Single-residue changes in a nanobody designed against an HTH hxlR-type domain-containing protein

Target, an HTH hxlR-type domain-containing protein: MFKFRGNEYPCCASLTMGIIGGKWKTVILFHLMEKTLRYSELRKEMPTVTERTLSLQLKALEEDGLIKRKVYTSKPPLKVEYSLTDFGKTLIPLIRSIVDWGDLVVEKYT

Starting nanobody, numbered sequentially along the chain: QVQLVETGGGLVQPGGSLRLSCTASGFTISIYIMTWYRQAPGKQRELVAVIGTSGKGTNYTDSVRGRFTISRDNTKNMVYLQMNSLKPEDTAVYYCNVPGLESWGQGTQVTVSS

The predicted pose of the binder on its target:
Amino acid sequence: MFKFRGNEYPCCASLTMGIIGGKWKTVILFHLMEKTLRYSELRKEMPTVTERTLSLQLKALEEDGLIKRKVYTSKPPLKVEYSLTDFGKTLIPLIRSIVDWGDLVVEKYT
Amino acid sequence: QVQLVETGGGLVQPGGSLRLSCTASGFTISIYIMTWYRQAPGKQRELVAVIGTSGKGTNYTDSVRGRFTISRDNTKNMVYLQMNSLKPEDTAVYYCNVPGLESWGQGTQVTVSS
């Protein structure tokens, strides 16, 4: 078992899914591979996710070193931007492959 | 504000064609699965067609397969439904949606009658 940030994983595939798995992390990463986005812009691009869920997903991605958060102001209105880290950018080919495979699922099963 | 606006409905004779359009605003559709639903009077809303992110993966309910074609233009933030060989049973209000989005547009009425 490989330990990573308080969890144990039997293989690299399970480790990867532990980091980027679920409904929203790959969607966030997809948007950020196109450009740096403000929190408000991410919210607009992801209308089916709640603010609480989006904030939790962003925090997890930041803690895992995949995205970086920059705050321009300390008082309202707060301006917060997100972008991929250099390590986060190594996911770009994988994210594209995940989306492509999802299209096959749509064709086959829905 | 997130909106989906459906247009292109109307009255058409059996065997006719209509092209429905869905314009999205307040978000970009580019990564989302997009859907068309329809609701006839007194019936539940039913899925008609689904299109994946790239536009290559599509699927349809059996009653429209071969007659309807879903497509998307991500650069215009639009989704389309080309409806050919229309039948009276296709009469409904048609809606586009993103799976999991709780709000719906007003839809566009399609009426097929002689």
């Amino acid at each position: 078992m490989f330990k990573f940030r308080g969890n144990e994983y039997p293989c690299c595939a399970s480790l990867t899914m532990g980091i980027i798995g679920g409904k929203w992390k790959t969607v966030i990463l997809f948007h950020l591979m196109e450009k740096t986005l403000r929190y408000s812009e991410l919210r607009k691009e992801m209308p089916t996710v709640t603010e609480r869920t989006l904030s939790l997903q962003l925090k997890a991605l930041e803690e895992d070193g995949l995205i970086k958060r920059k705050v321009y102001t300390s008082k309202p209105p707060l301006k917060v931007e997100y972008s991929l880290t250099d390590f986060g950018k190594t996911l770009i080919p994988l994210i594209r492959s995940i989306v492509d495979w999802g299209d096959l699922v749509v064709e086959k099963y829905t | 504000q997130v909106q989906l606006v459906e247009t292109g409905g109307g009255l058409v004779q059996p065997g006719g064609s209509l092209r429905l359009s869905c314009t999205a605003s307040g978000f970009t559709i580019s990564i989302y699965i997009m859907t068309w639903y329809r609701q006839a009077p007194g019936k539940q809303r039913e899925l008609v067609a689904v299109i994946g992110t790239s536009g290559k993966g599509t699927n349809y309910t059996d009653s429209v397969r071969g007659r309807f074609t879903i497509s998307r233009d991500n650069t215009k933030n639009m989704v389309y439904l080309q409806m050919n060989s229309l039948k009276p049973e296709d009469t409904a209000v048609y809606y586009c949606n993103v799976p999991g989005l709780e709000s719906w547009g007003q839809g566009t009425q399609v009426t097929v009658s002689s």

All structures and binding outcomes were computed predictions, not measurements.

(1) The change F27->K replaced a binder CDR1 ring that rested against target E45 and P47. It gave a lower predicted affinity than the starting design and was not kept. The variant could not be placed reliably on the target. A flexible, charged lysine was probably a poor substitute for a flat ring against proline, even with a glutamate nearby.

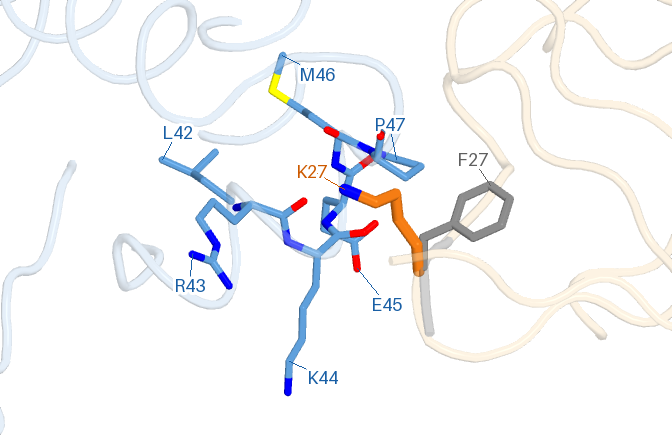
F27->K superposed on the earlier pose near target E45 and P47, with the old side chain gray, the new one orange and target residues blue. Here and below, any dashes link polar atoms that lie close in one sampled model; the text goes by what most predictions agree on, which may be fewer bonds.

(2) In binder CDR3, G100->I added a branched side chain where glycine had only grazed target T48. The modelled interaction lost strength against the starting design, and glycine was retained. No dependable pose emerged, so crowding near T48 was only a possible explanation.

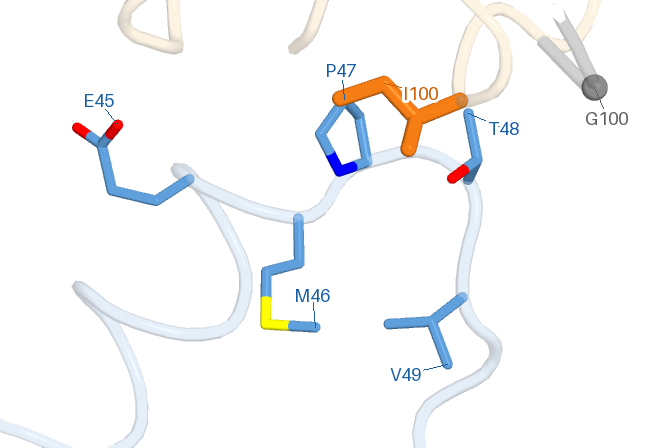
G100->I superposed on the earlier pose, near target P47 and T48.

(3) The change G52->S altered a binder CDR2 glycine that lightly touched target D103 and V106. This variant was predicted to bind worse than the starting design and was dropped. Its position on the target was uncertain, but there may have been too little room beside the target helix even for serine.

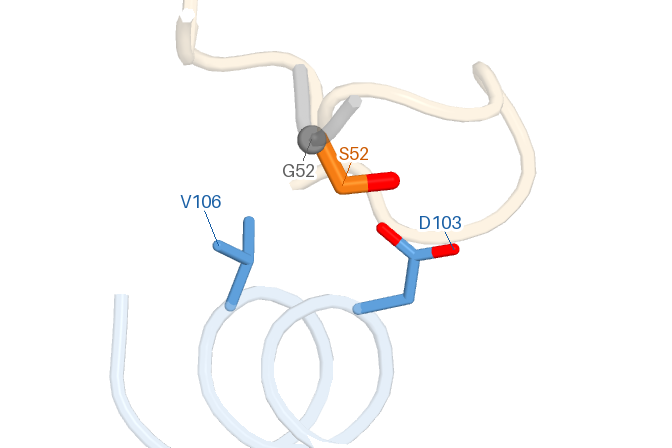
G52->S with target D103 and V106.

(4) The variant T53->N changed a binder CDR2 residue that lay against target V99 and hydrogen-bonded through its backbone to target D103. It was judged about neutral for predicted binding, and threonine stayed. Asparagine preserved both contacts, which probably explained the tolerance, although binder Y32 lost its packing on target E45 and binder N59 its bond to the backbone of target T110.

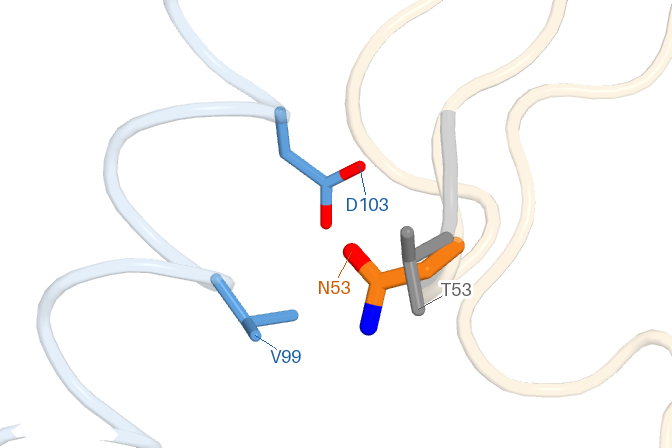
T53->N with target V99 and D103.

(5) In binder CDR1, Y32->I replaced a tyrosine that packed against target E45 and hydrogen-bonded to the target backbone at E45 and M46. Predicted affinity was compromised, leaving the starting design in place. No reliable arrangement of the complex was found. Isoleucine, with neither a broad ring nor a side-chain hydrogen-bond donor, presumably could not reproduce those contacts.

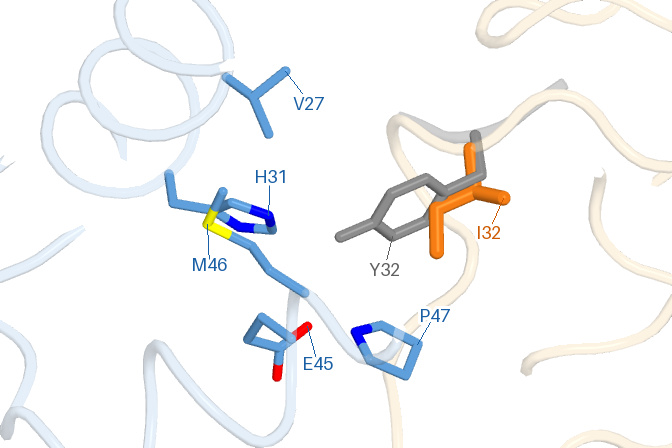
Y32->I with target V27, H31, E45, M46 and P47.

(6) The change I31->Y put an aromatic ring where the binder's CDR1 isoleucine had touched target V27, F30 and H31. The modelled interaction gained greatly in strength, and this became the best design so far. Tyrosine kept F30 and H31, gave up V27 and reached target E34. Binder Y32 now also touched target H31, binder T53 touched target F30, and the binder G55 backbone bonded to target D103, while binder N59 lost its bond to target T110. The ring likely suited this aromatic helix face and helped seat the neighbouring residues.

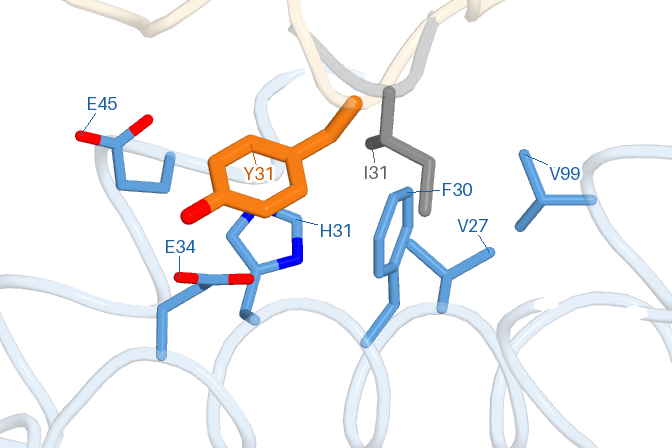
I31->Y with target V27, F30, H31 and E34.

(7) With Y31 carried forward, G26->E changed a binder CDR1 glycine that scarcely reached target K44. The variant was predicted to bind much like the best design so far and was not adopted. Glutamate formed a salt bridge with K44, but binder F27 lost contact with target P47, and binder N59 lost a bond to the backbone of target Y109. These losses may have offset the new charge pair.

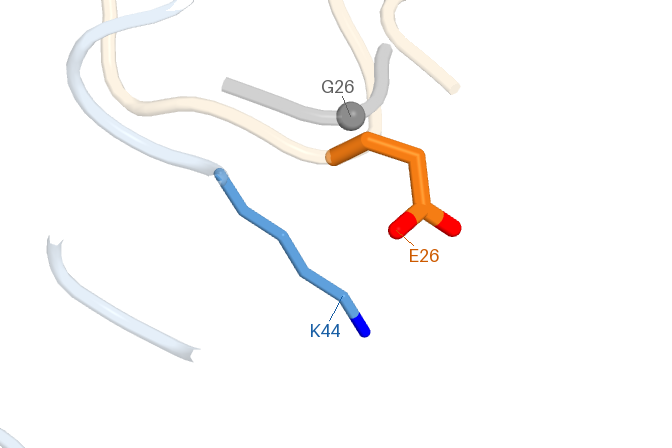
G26->E with target K44.

(8) The variant G26->D placed a shorter acid at the same binder glycine, on the fringe of target K44. It rated as neutral for predicted binding, and glycine remained. Aspartate made only glancing contact with K44, and binder Y32 lost its packing on target E45. Together, the two acids suggested that negative charge here offered little net benefit.

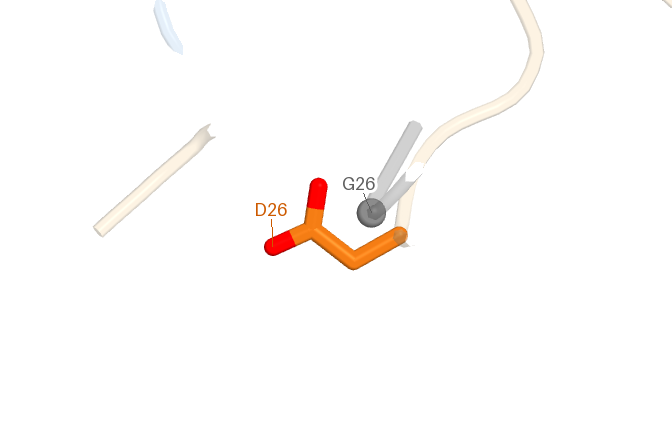
G26->D, with no target residue close enough to be drawn.

(9) The change Y32->W enlarged a binder ring that by then lay against target H31 and E45 and hydrogen-bonded to the E45 backbone. Predicted affinity improved, and the variant, carrying Y31 and W32, became the best design so far. Tryptophan retained the hydrogen bond and packed against target W24, V27, H31, M46 and T48. Its indole probably filled this largely nonpolar patch more completely while still supplying a donor, a combination unavailable to isoleucine.

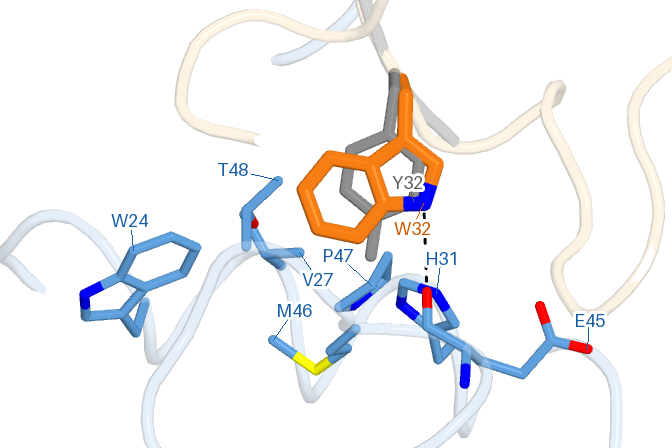
Y32->W with target W24, V27, H31, E45, M46 and T48.

(10) In binder CDR2, G57->A added a methyl group to a residue in marginal contact with target D103, V106 and E107. The computed interaction lost strength against the best design so far, and the change was discarded. Alanine packed against D103, but binder T53 parted from target F30 and the binder S54 backbone lost its bond to D103. The methyl group may have shifted a loop whose shape depended on glycine.

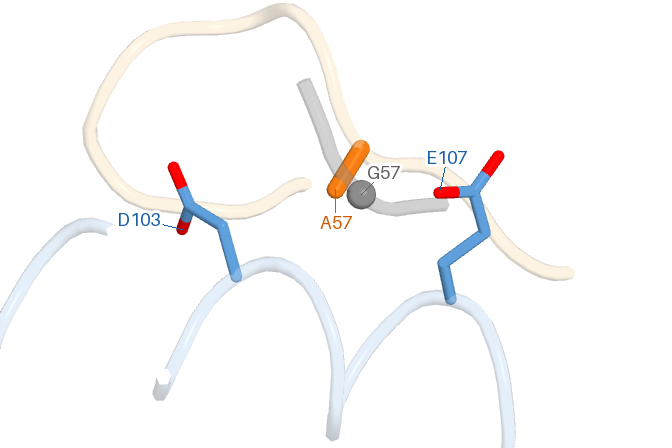
G57->A with target D103 and E107.

(11) The variant S30->K lengthened a binder CDR1 residue that had just brushed target F30. It was predicted to bind better, and K30 joined Y31 and W32 in the best design so far. Lysine formed a salt bridge with target E34. Its length and positive charge likely added an interaction that serine could not make, with no contacts lost elsewhere.

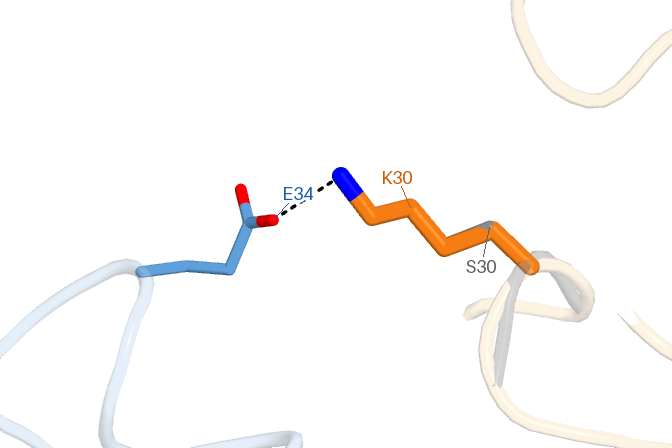
S30->K with target E34.

(12) The change T28->S removed a methyl group from a binder CDR1 residue that hydrogen-bonded to target E45 through both backbone and side chain. It counted as neutral for predicted binding, and threonine was kept. Serine made both bonds, suggesting that the methyl group contributed little.

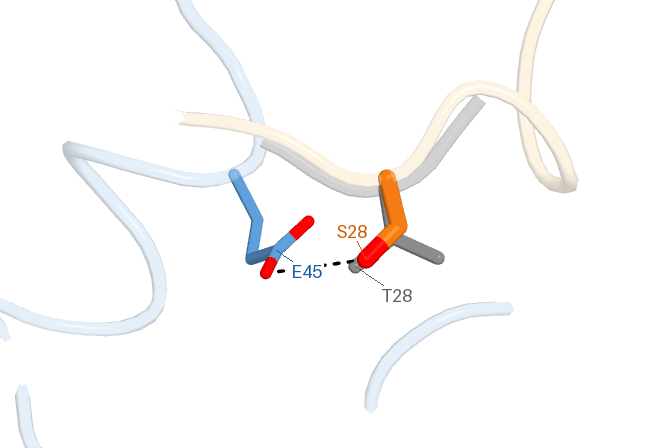
T28->S with target E45.

(13) The variant Y31->A removed the binder ring that lay against target F30, H31 and E34. Predicted affinity was severely compromised, so tyrosine stayed. Alanine still touched F30 and H31 but no longer E34. Binder W32 lost target H31 and T48 while picking up P47, and binder T53 lost target F30. As the earlier change from isoleucine had implied, tyrosine appeared both to cover the helix and to support its neighbours' contacts.

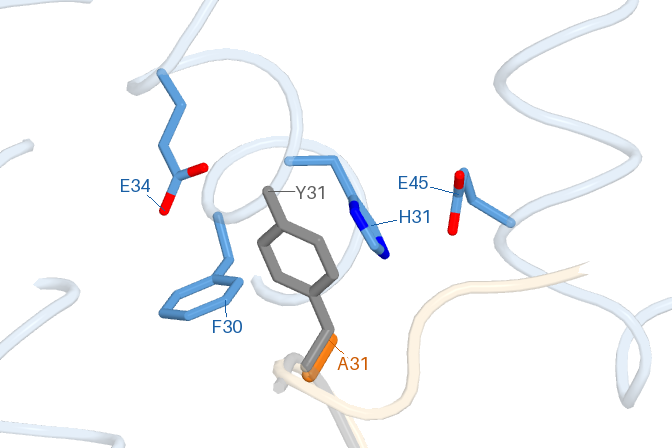
Y31->A with target F30, H31, E34 and E45.

(14) In binder CDR3, G100->W introduced a large ring at the glycine that skimmed target T48. The modelled interaction was far weaker than that of the best design so far, and the variant was set aside. Tryptophan packed against target P47 and T48, but binder F27 lost target E45 and P47, and binder W32 lost its bond to the E45 backbone. The added bulk seemed to gain its contacts by displacing CDR1.

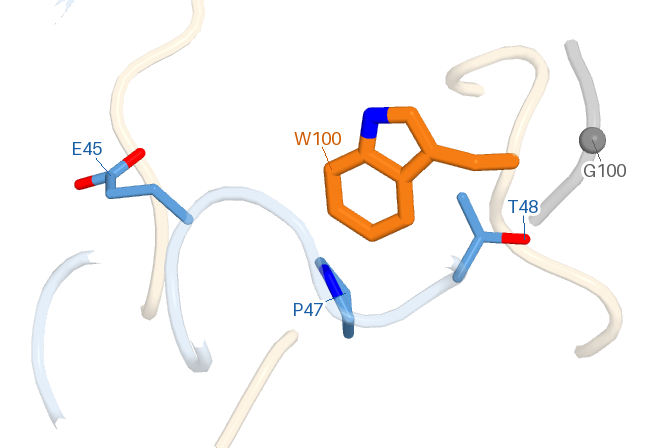
G100->W with target E45, P47 and T48.

(15) The change G100->I was revisited in the binder carrying K30, Y31 and W32, where glycine still made slight contact with target T48. This variant was predicted to bind far worse and was not retained. Isoleucine touched target P47, but binder F27 and W32 lost the same contacts as with tryptophan. The shared pattern pointed to bulk, whether aromatic or aliphatic, as the likely cause.

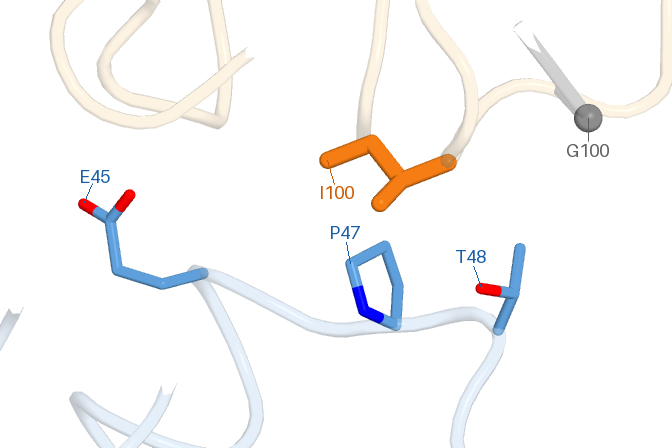
G100->I with target E45, P47 and T48, the previous binder superposed on the new pose.

(16) The variant G52->F placed a ring at the binder CDR2 glycine bordering target D103 and V106. It was judged a large loss for predicted binding, and the best design so far stood. No trustworthy pose was available to explain the result. Taken with serine, it suggested a tight space or a backbone shape that required glycine.

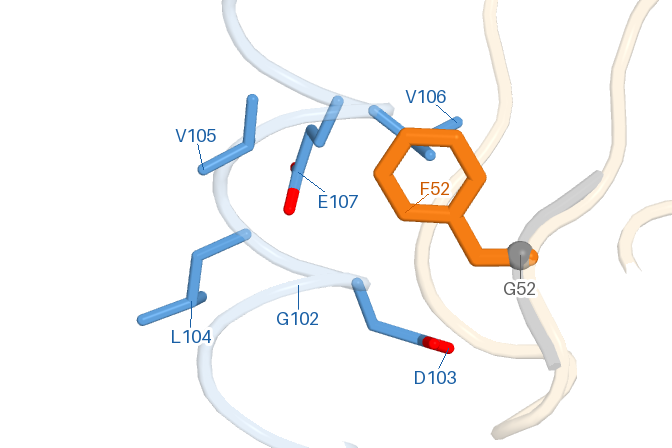
G52->F superposed on the earlier pose, near target D103, V106 and E107.

The best design overall combined S30->K, I31->Y and Y32->W, all in CDR1. It was predicted to bind far better than the starting nanobody, and its interface was modelled with moderate confidence.

Final nanobody: QVQLVETGGGLVQPGGSLRLSCTASGFTIKYWIMTWYRQAPGKQRELVAVIGTSGKGTNYTDSVRGRFTISRDNTKNMVYLQMNSLKPEDTAVYYCNVPGLESWGQGTQVTVSS

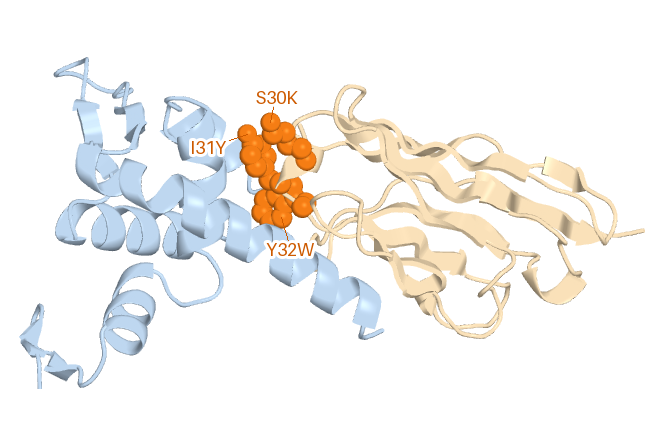
The final complex, with the target pale blue, the binder pale orange and the side chains changed by S30->K, I31->Y and Y32->W as orange spheres.

The predictions favored a binder with two large aromatic residues in CDR1: tyrosine at 31 against target F30, H31 and E34, and tryptophan at 32 against target W24, V27, H31, M46 and T48, with a hydrogen bond to the E45 backbone. They also favored lysine at binder position 30 to pair with target E34, and phenylalanine over lysine at 27 beside target E45 and P47. Either threonine or serine at binder position 28 supplied a hydroxyl for target E45.

On the target's other contact helix, D103 took hydrogen bonds from the backbone of binder residues 53 to 57, and position 53 accepted threonine or asparagine. Binder I33 and V50 covered target V106, and binder N59 bonded to the nearby target backbone, although these three were never varied. Acids at binder position 26 brought no clear predicted gain. The predictions disfavored losing the rings at binder positions 27, 31 and 32 or replacing the glycines at 52, 57 and 100, and favored new contacts that left the existing CDR1 and CDR2 interactions largely intact.